# Designing a nanobody against a DUF4325 domain-containing protein

The target is a DUF4325 domain-containing protein from Candidatus Terrybacteria.

Target sequence: MVGLRINMVDFGTFLSDRKKADADFLSVEPKLLAMPDGAVVVLNFEGISMLTPSFADEFITRVRSVVGKDRVEIEGTDDSVLQNAIETADWV

Starting nanobody, numbered sequentially rather than by an antibody scheme: EVQLVESGGGLVQAGGSLRLSCAASGSTSNIFLMGWYRQAPGKQRVVVASINSGGSTFYSNSVKGRFTISRDNAKNTVYLQMNSLKPEDTAVYYCWLDTYSAREYWGQGTQVTVSS

Computed backbone of the complex, before any changes:
């Protein structure tokens, strides 16, 4: 069950640096905390021009810490640059 | 560790040009992206331009057509050619990079002042 869909383009098409990732996370944290138990959050990267490893690491790690790793789904990552940044975030 | 050394800032009249340079040294084999941010007084730090290891570039809408980012991979140096400068380009410009290991590094910043 999808509890929340976050369209990452709402934060801009260039997603970089940890301070921006932290600010963007804080803007959605209340919605994550209000999700039903067992629901998933979908992070939709469709339309993103650039995603950097440090942004992806900070943002995705914080989402996972709130809702649990198994309840985070990622979509919209056909670009190899986006996929590389996301794979770095899975490092943790 | 990576150290970033910036140069090229200064005072210039509107319509003028400046060229910023930033050299990365240390453990530089893992660089994903290099670029420039700027921060005007009382504003948030925002991206200006970036370039990845393959040469693909990004420009903020406010600088497209006026600024050119380039990169010398052999020297691990990124350049920002700033043409047709406007007073609203006045800011501290920060060199920045990100690595494949999700570690980012920032320069100390260099002041660019564009007078009318």
């Amino acid at each position: 069950m999808v509890g929340l869909r976050i369209n990452m383009v709402d934060f801009g098409t260039f997603l970089s640096d940890r301070k921006k990732a932290d600010a963007d996370f804080l803007s959605v944290e209340p919605k994550l905390l209000a999700m039903p138990d067992g629901a998933v959050v979908v992070l939709n990267f469709e339309g993103i021009s650039m995603l950097t490893p440090s942004f992806a690491d900070e943002f995705i790690t914080r989402v996972r810490s709130v809702v649990g790793k198994d309840r985070v789904e990622i979509e919209g990552t056909d670009d190899s640059v986006l996929q590389n940044a996301i794979e770095t975030a899975d490092w943790v | 560790e990576v150290q970033l050394v910036e140069s090229g800032g200064g005072l210039v009249q509107a319509g003028g040009s400046l060229r910023l340079s930033c050299a990365a040294s240390g453990s530089t084999s893992n660089i994903f992206l290099m670029g420039w941010y700027r921060q005007a007084p009382g504003k948030q730090r925002v991206v200006v331009a970036s370039i990845n290891s393959g040469g693909s570039t990004f420009y903020s809408n406010s600088v497209k057509g006026r600024f050119t980012i380039s990169r010398d991979n052999a020297k691990n140096t990124v350049y920002l050619q700033m043409n047709s400068l406007k007073p609203e380009d006045t800011a501290v410009y920060y060199c920045w990079l990100d690595t494949y290991s999700a570690r980012e590094y920032w320069g100390q910043g260099t002041q660019v002042t564009v007078s009318s």

All structures and binding outcomes here are computed predictions, not laboratory measurements.

## 1. Asp98→Ser

Does Asp98→Ser help, hurt or make no difference?

Prediction: It hurts badly. In the binder's CDR3 loop, Asp98 hydrogen-bonds to target Thr52 and to both the side chain and backbone of Ser54. The mutant cannot be placed reliably on the target, suggesting that short, neutral serine cannot sustain this network.

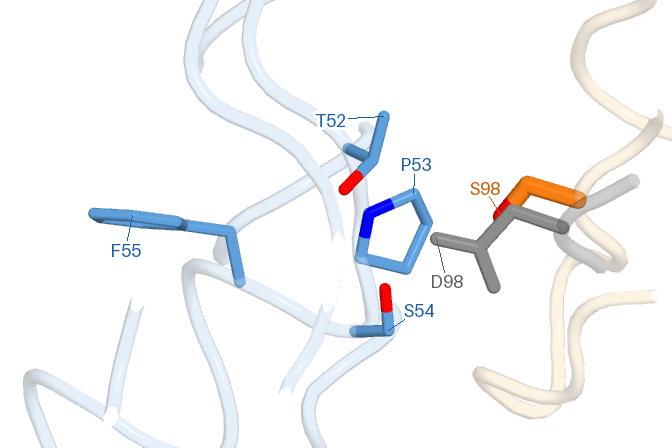
Asp98→Ser near target Thr52 and Ser54, with the old side chain gray, the new one orange and target residues blue. In every panel, a dashed line is a polar contact in that particular model; only those that persist from model to model count as bonds in the text.

## 2. Phe32→Ser

Would the Phe32→Ser mutant be a stronger or weaker candidate?

Prediction: Much weaker, it seems. Phe32 in CDR1 rests against target Met50, Pro53 and Val81. Serine reaches only Pro53, probably leaving this hydrophobic patch poorly covered. Binder Leu33 also trades target Phe14 for Thr52.

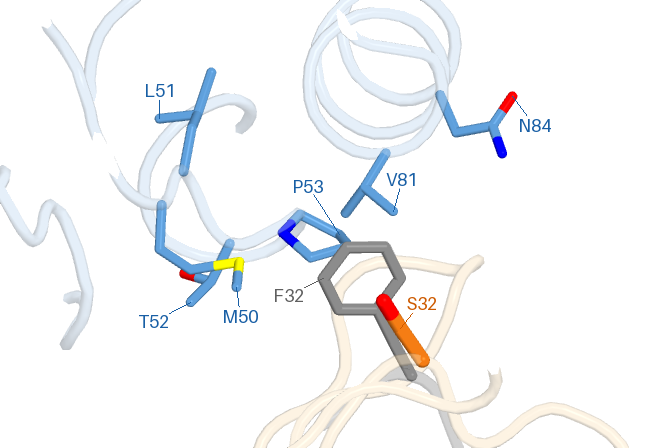
Phe32→Ser beside target Met50, Pro53 and Val81.

## 3. Ser101→Asn

Is Ser101→Asn expected to strengthen, weaken or preserve binding?

Prediction: It preserves it, by this estimate. Either residue at this CDR3 position only grazes target Thr88, so little seems at stake. Ser101 stays.

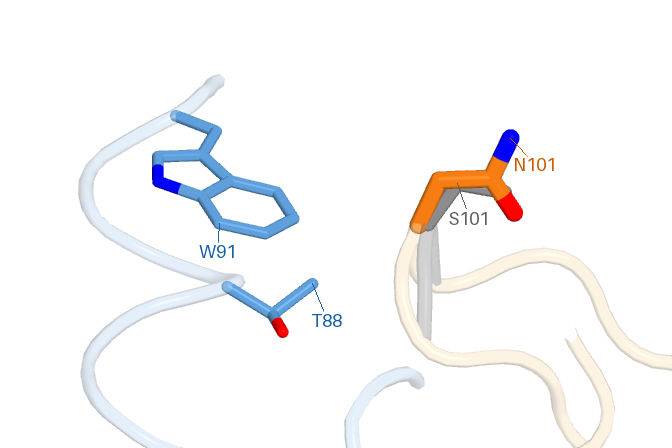
Ser101→Asn near target Thr88 and Trp91.

## 4. Glu104→Gln

How would you rate Glu104→Gln: helpful, harmful or neutral?

Prediction: Very harmful. Glu104 in CDR3 lies against target Asp17, Arg18 and Ser54, hydrogen-bonding to Ser54 and the Arg18 backbone. Glutamine removes a negative charge close to the negative Asp17, yet the mutant has no dependable binding position. The carboxylate's hydrogen bonds may outweigh that repulsion.

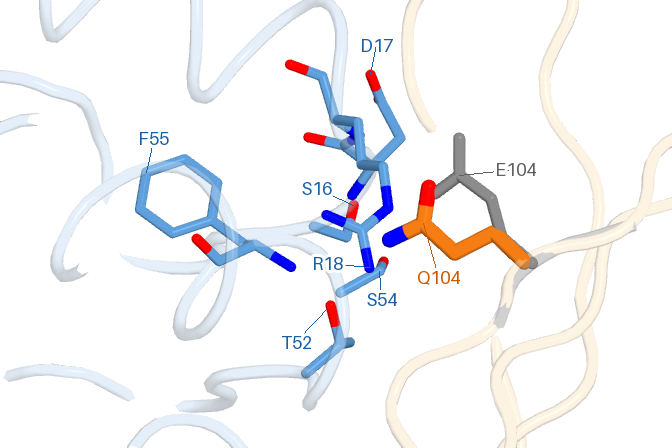
Glu104→Gln overlaid on the earlier design's pose, near target Asp17, Arg18 and Ser54.

## 5. Phe58→Tyr

Does Phe58→Tyr make a stronger or weaker candidate?

Prediction: Neither; it seems equivalent. Both rings at this CDR2 position meet target Phe14, and the added hydroxyl brings no apparent benefit. Phe58 stays.

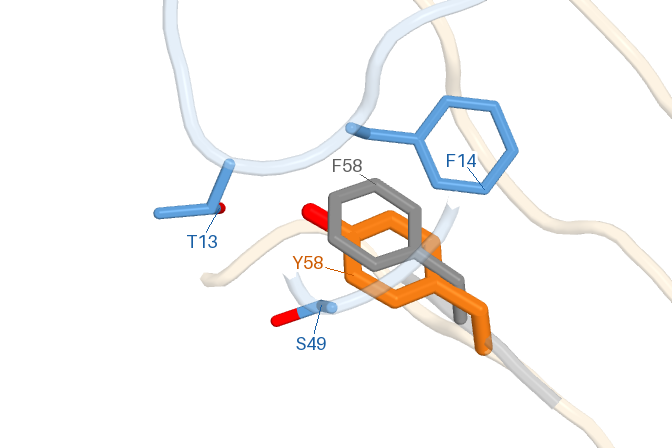
Phe58→Tyr beside target Thr13, Phe14 and Ser49.

## 6. Leu33→Ile

What is your estimate: does Leu33→Ile strengthen, weaken or preserve binding?

Prediction: It strengthens it, as modelled. Both side chains at this CDR1 position touch target Phe14 and Met50, so contacts alone do not explain the gain. Branching closer to the backbone may suit the loop. This mutant becomes the best design so far.

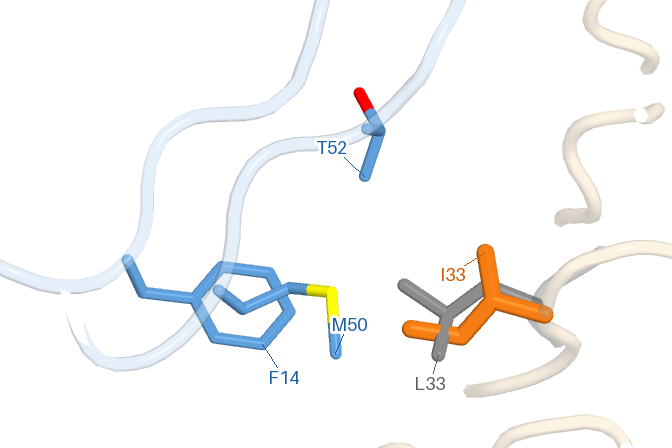
Leu33→Ile beside target Phe14, Met50 and Thr52.

## 7. Tyr100→Arg

Is Tyr100→Arg helpful, harmful or neutral?

Prediction: Very harmful. Tyr100 in CDR3 hydrogen-bonds to target Thr88 through its backbone. Arginine could in principle do likewise, yet no convincing complex emerges. That contact leaves the loss unexplained; perhaps tyrosine supports the loop's shape.

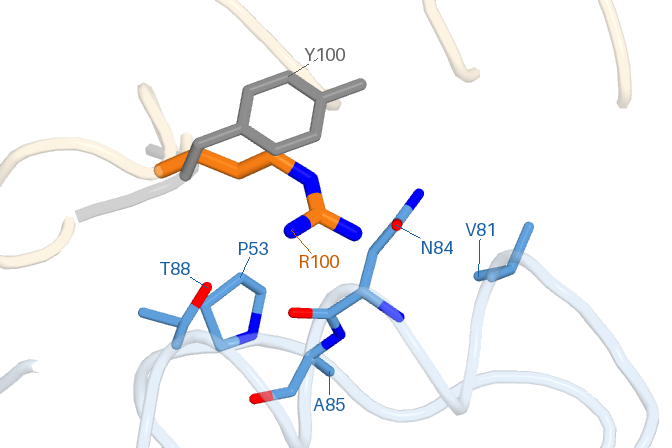
Tyr100→Arg overlaid on the earlier design's pose, near target Pro53, Asn84 and Thr88.

## 8. Ile33→Val

Would Ile33→Val give a stronger or weaker candidate than the best design so far?

Prediction: Neither, it seems. Isoleucine sits against target Phe14 and Met50, while the smaller valine only brushes Met50 and Thr52. Binder Phe32 loses target Met50, but binder Phe58 gains target Ser49, possibly compensating. Valine also keeps isoleucine's branching near the backbone. Ile33 stays.

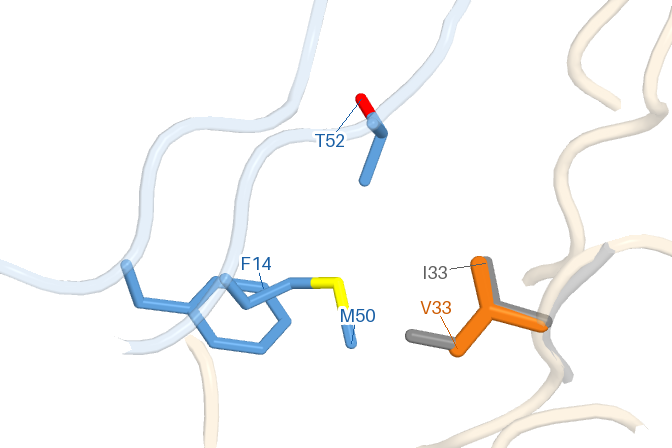
Ile33→Val near target Phe14, Met50 and Thr52.

## 9. Tyr100→His

Would you expect Tyr100→His to strengthen, weaken or preserve binding?

Prediction: It weakens it greatly, by this estimate. With tyrosine, the binder's backbone bonds to target Thr88; with histidine, the whole binding arrangement is uncertain. The contacts again give no reason, but a smaller, more polar ring appears insufficient.

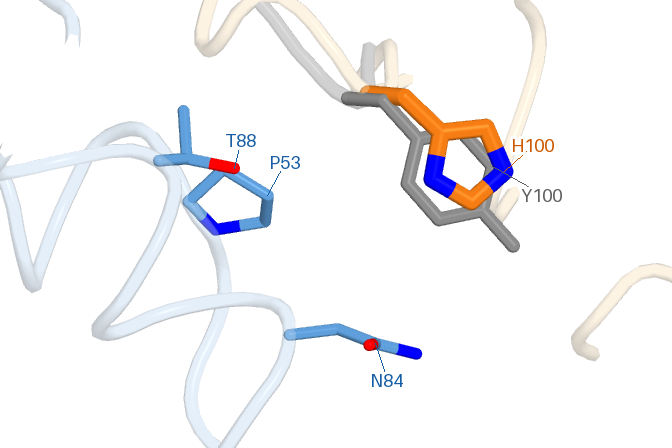
Tyr100→His overlaid on the earlier design's pose, near target Pro53, Asn84 and Thr88.

## 10. Phe32→Asp

Does Phe32→Asp help, hurt or make no difference?

Prediction: It hurts badly. Aspartate keeps target Pro53 but loses Met50 and Val81, and its charge probably suits this greasy patch poorly. Binder Glu104 and Trp106 also stop resting against target Arg18 and Asp17, respectively. New contacts, including a hydrogen bond from Glu104 to the target's Asp17 backbone, do not compensate.

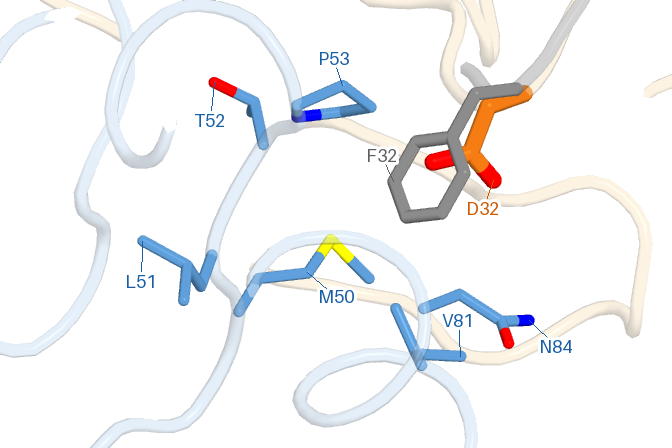
Phe32→Asp beside target Met50, Pro53 and Val81.

## 11. Phe32→Pro

Is the Phe32→Pro mutant a stronger or weaker candidate?

Prediction: Weaker, it seems. Proline is nonpolar, but it too keeps only target Pro53, suggesting that reaching Met50 and Val81 takes a larger side chain. Among other shifts, binder Arg45 loses its salt bridge to target Asp17, while binder Glu104 gains a hydrogen bond to target Ser54.

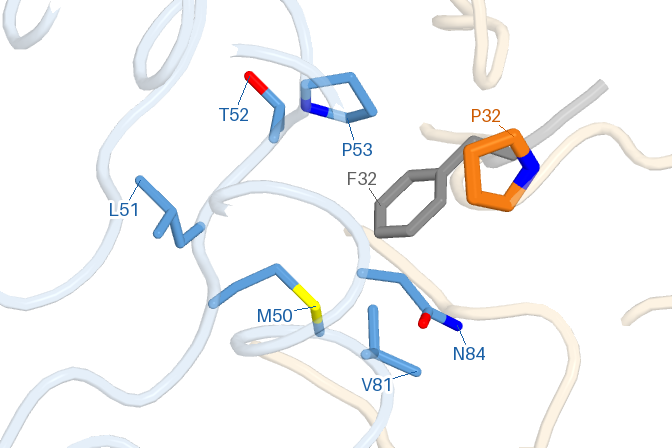
Phe32→Pro beside target Met50, Pro53 and Val81.

## 12. Ala102→Tyr

Is Ala102→Tyr expected to strengthen, weaken or preserve binding?

Prediction: It weakens it, by this estimate. Ala102 in CDR3 touches target Pro53 and Asp57, and its backbone bonds to Arg18 and Ser54. Tyrosine keeps all this, reaches target Thr88 and Ala89, and bonds to the Thr88 backbone. However, binder Tyr100 loses its own bond to Thr88, so the added bulk may displace the loop.

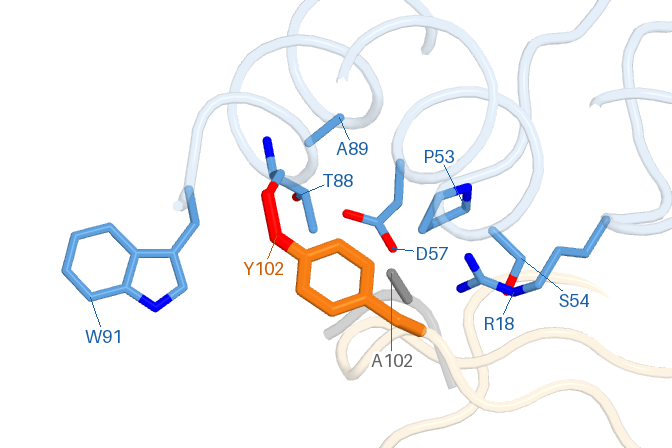
Ala102→Tyr among target Pro53, Asp57, Thr88 and Ala89.

## 13. Asn52→Thr

How would you rate the binder swap Asn52→Thr: helpful, harmful or neutral?

Prediction: Helpful. This CDR2 residue only skims target Met50 before and after, so its contacts do not account for the improvement. The swap joins Ile33 in the best design so far.

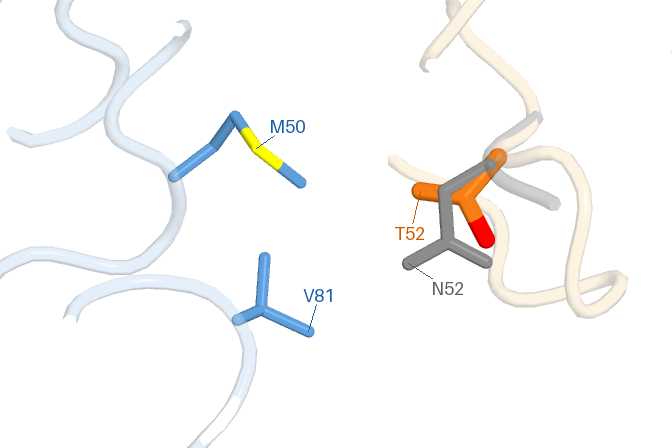
Binder Asn52→Thr near target Met50 and Val81.

## 14. Trp96→Met

Would the Trp96→Met mutant be a stronger or weaker candidate?

Prediction: Stronger, it seems. Trp96 in CDR3 presses against target Phe14, Ser16 and Thr52, whereas methionine makes no consistent contact. Binder Ile33 loses target Phe14, binder Tyr37 loses target Asp17, and binder Arg45 approaches the similarly charged target Lys19. None of this explains the gain, though removing a bulky ring might ease crowding. Met96 is carried forward.

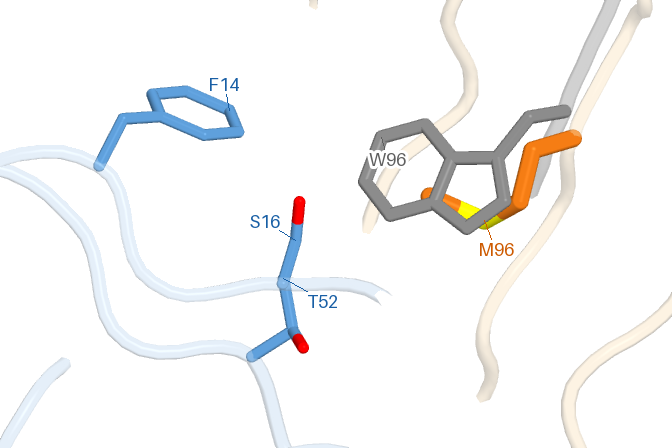
Trp96→Met near target Phe14, Ser16 and Thr52.

## 15. Phe58→Trp

What is your estimate: does Phe58→Trp strengthen, weaken or preserve binding?

Prediction: It preserves it, as modelled. The larger ring meets target Phe14 just as phenylalanine and tyrosine do, suggesting that any of these aromatic faces serves. Phe58 stays.

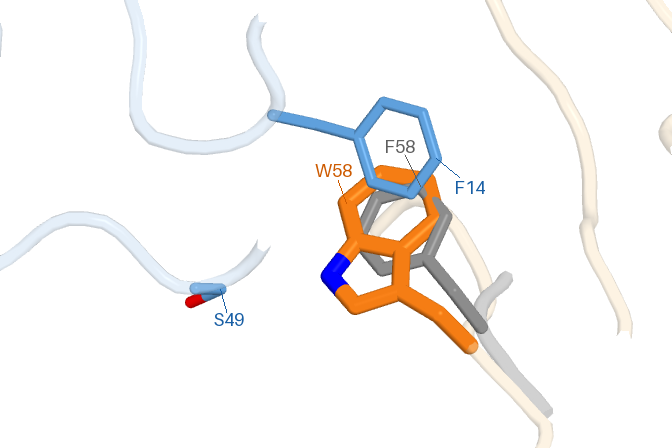
Phe58→Trp beside target Phe14 and Ser49.

## 16. Asp98→Tyr

Does Asp98→Tyr help, hurt or make no difference?

Prediction: It hurts badly. A bulky ring replaces the carboxylate that bonds to target Thr52 and Ser54, and the mutant finds no reliable placement. Since serine also fares poorly, a hydroxyl seems no substitute for this compact, charged acceptor.

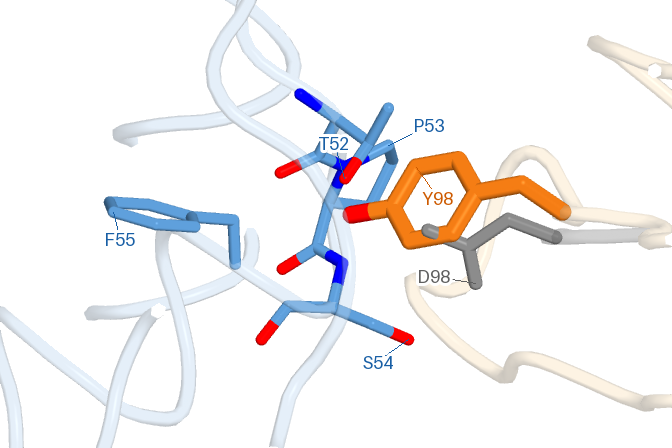
Asp98→Tyr overlaid on the earlier design's pose, near target Thr52 and Ser54.

## What this target wants from a binder

The best design overall combines Leu33→Ile, Asn52→Thr and Trp96→Met. It is predicted to be far better than the starting nanobody, with a confidently modelled interface.

Final sequence: EVQLVESGGGLVQAGGSLRLSCAASGSTSNIFIMGWYRQAPGKQRVVVASITSGGSTFYSNSVKGRFTISRDNAKNTVYLQMNSLKPEDTAVYYCMLDTYSAREYWGQGTQVTVSS

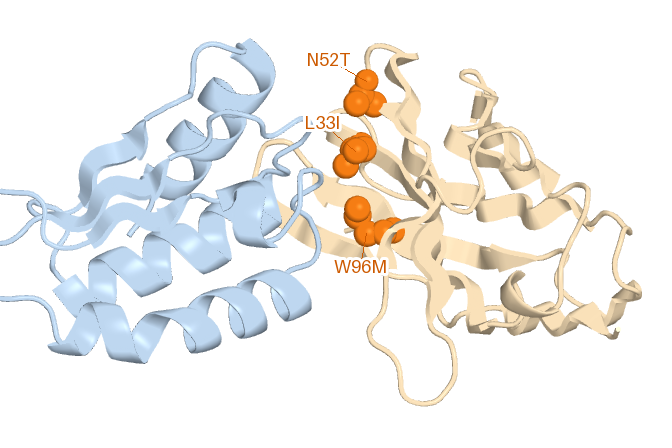
The final complex, with the target pale blue, the binder pale orange and side chains that differ from the start as orange spheres.

The predictions favor carboxylates at binder positions 98 and 104: aspartate bonding to target Thr52 and Ser54, and glutamate to the Arg18 backbone. They also favor the large hydrophobic Phe32 across target Met50, Pro53 and Val81, along with Tyr100 and a small Ala102, whose backbones bond to the target.

Around these anchors, they prefer isoleucine or valine at binder position 33, threonine at 52 and methionine over tryptophan at 96. Position 58 accepts phenylalanine, tyrosine or tryptophan against target Phe14, and 101 accepts serine or asparagine. Binder Val47 and Ser50 also meet Phe14, while Tyr37, Arg45 and Trp106 engage target Ser16 or Asp17, but no mutant tests these five.

The predictions argue against neutralizing either carboxylate, shrinking Phe32, replacing Tyr100 with arginine or histidine, or putting a bulky tyrosine at 102. As positions 96 and 102 show, more contact need not mean better predicted binding.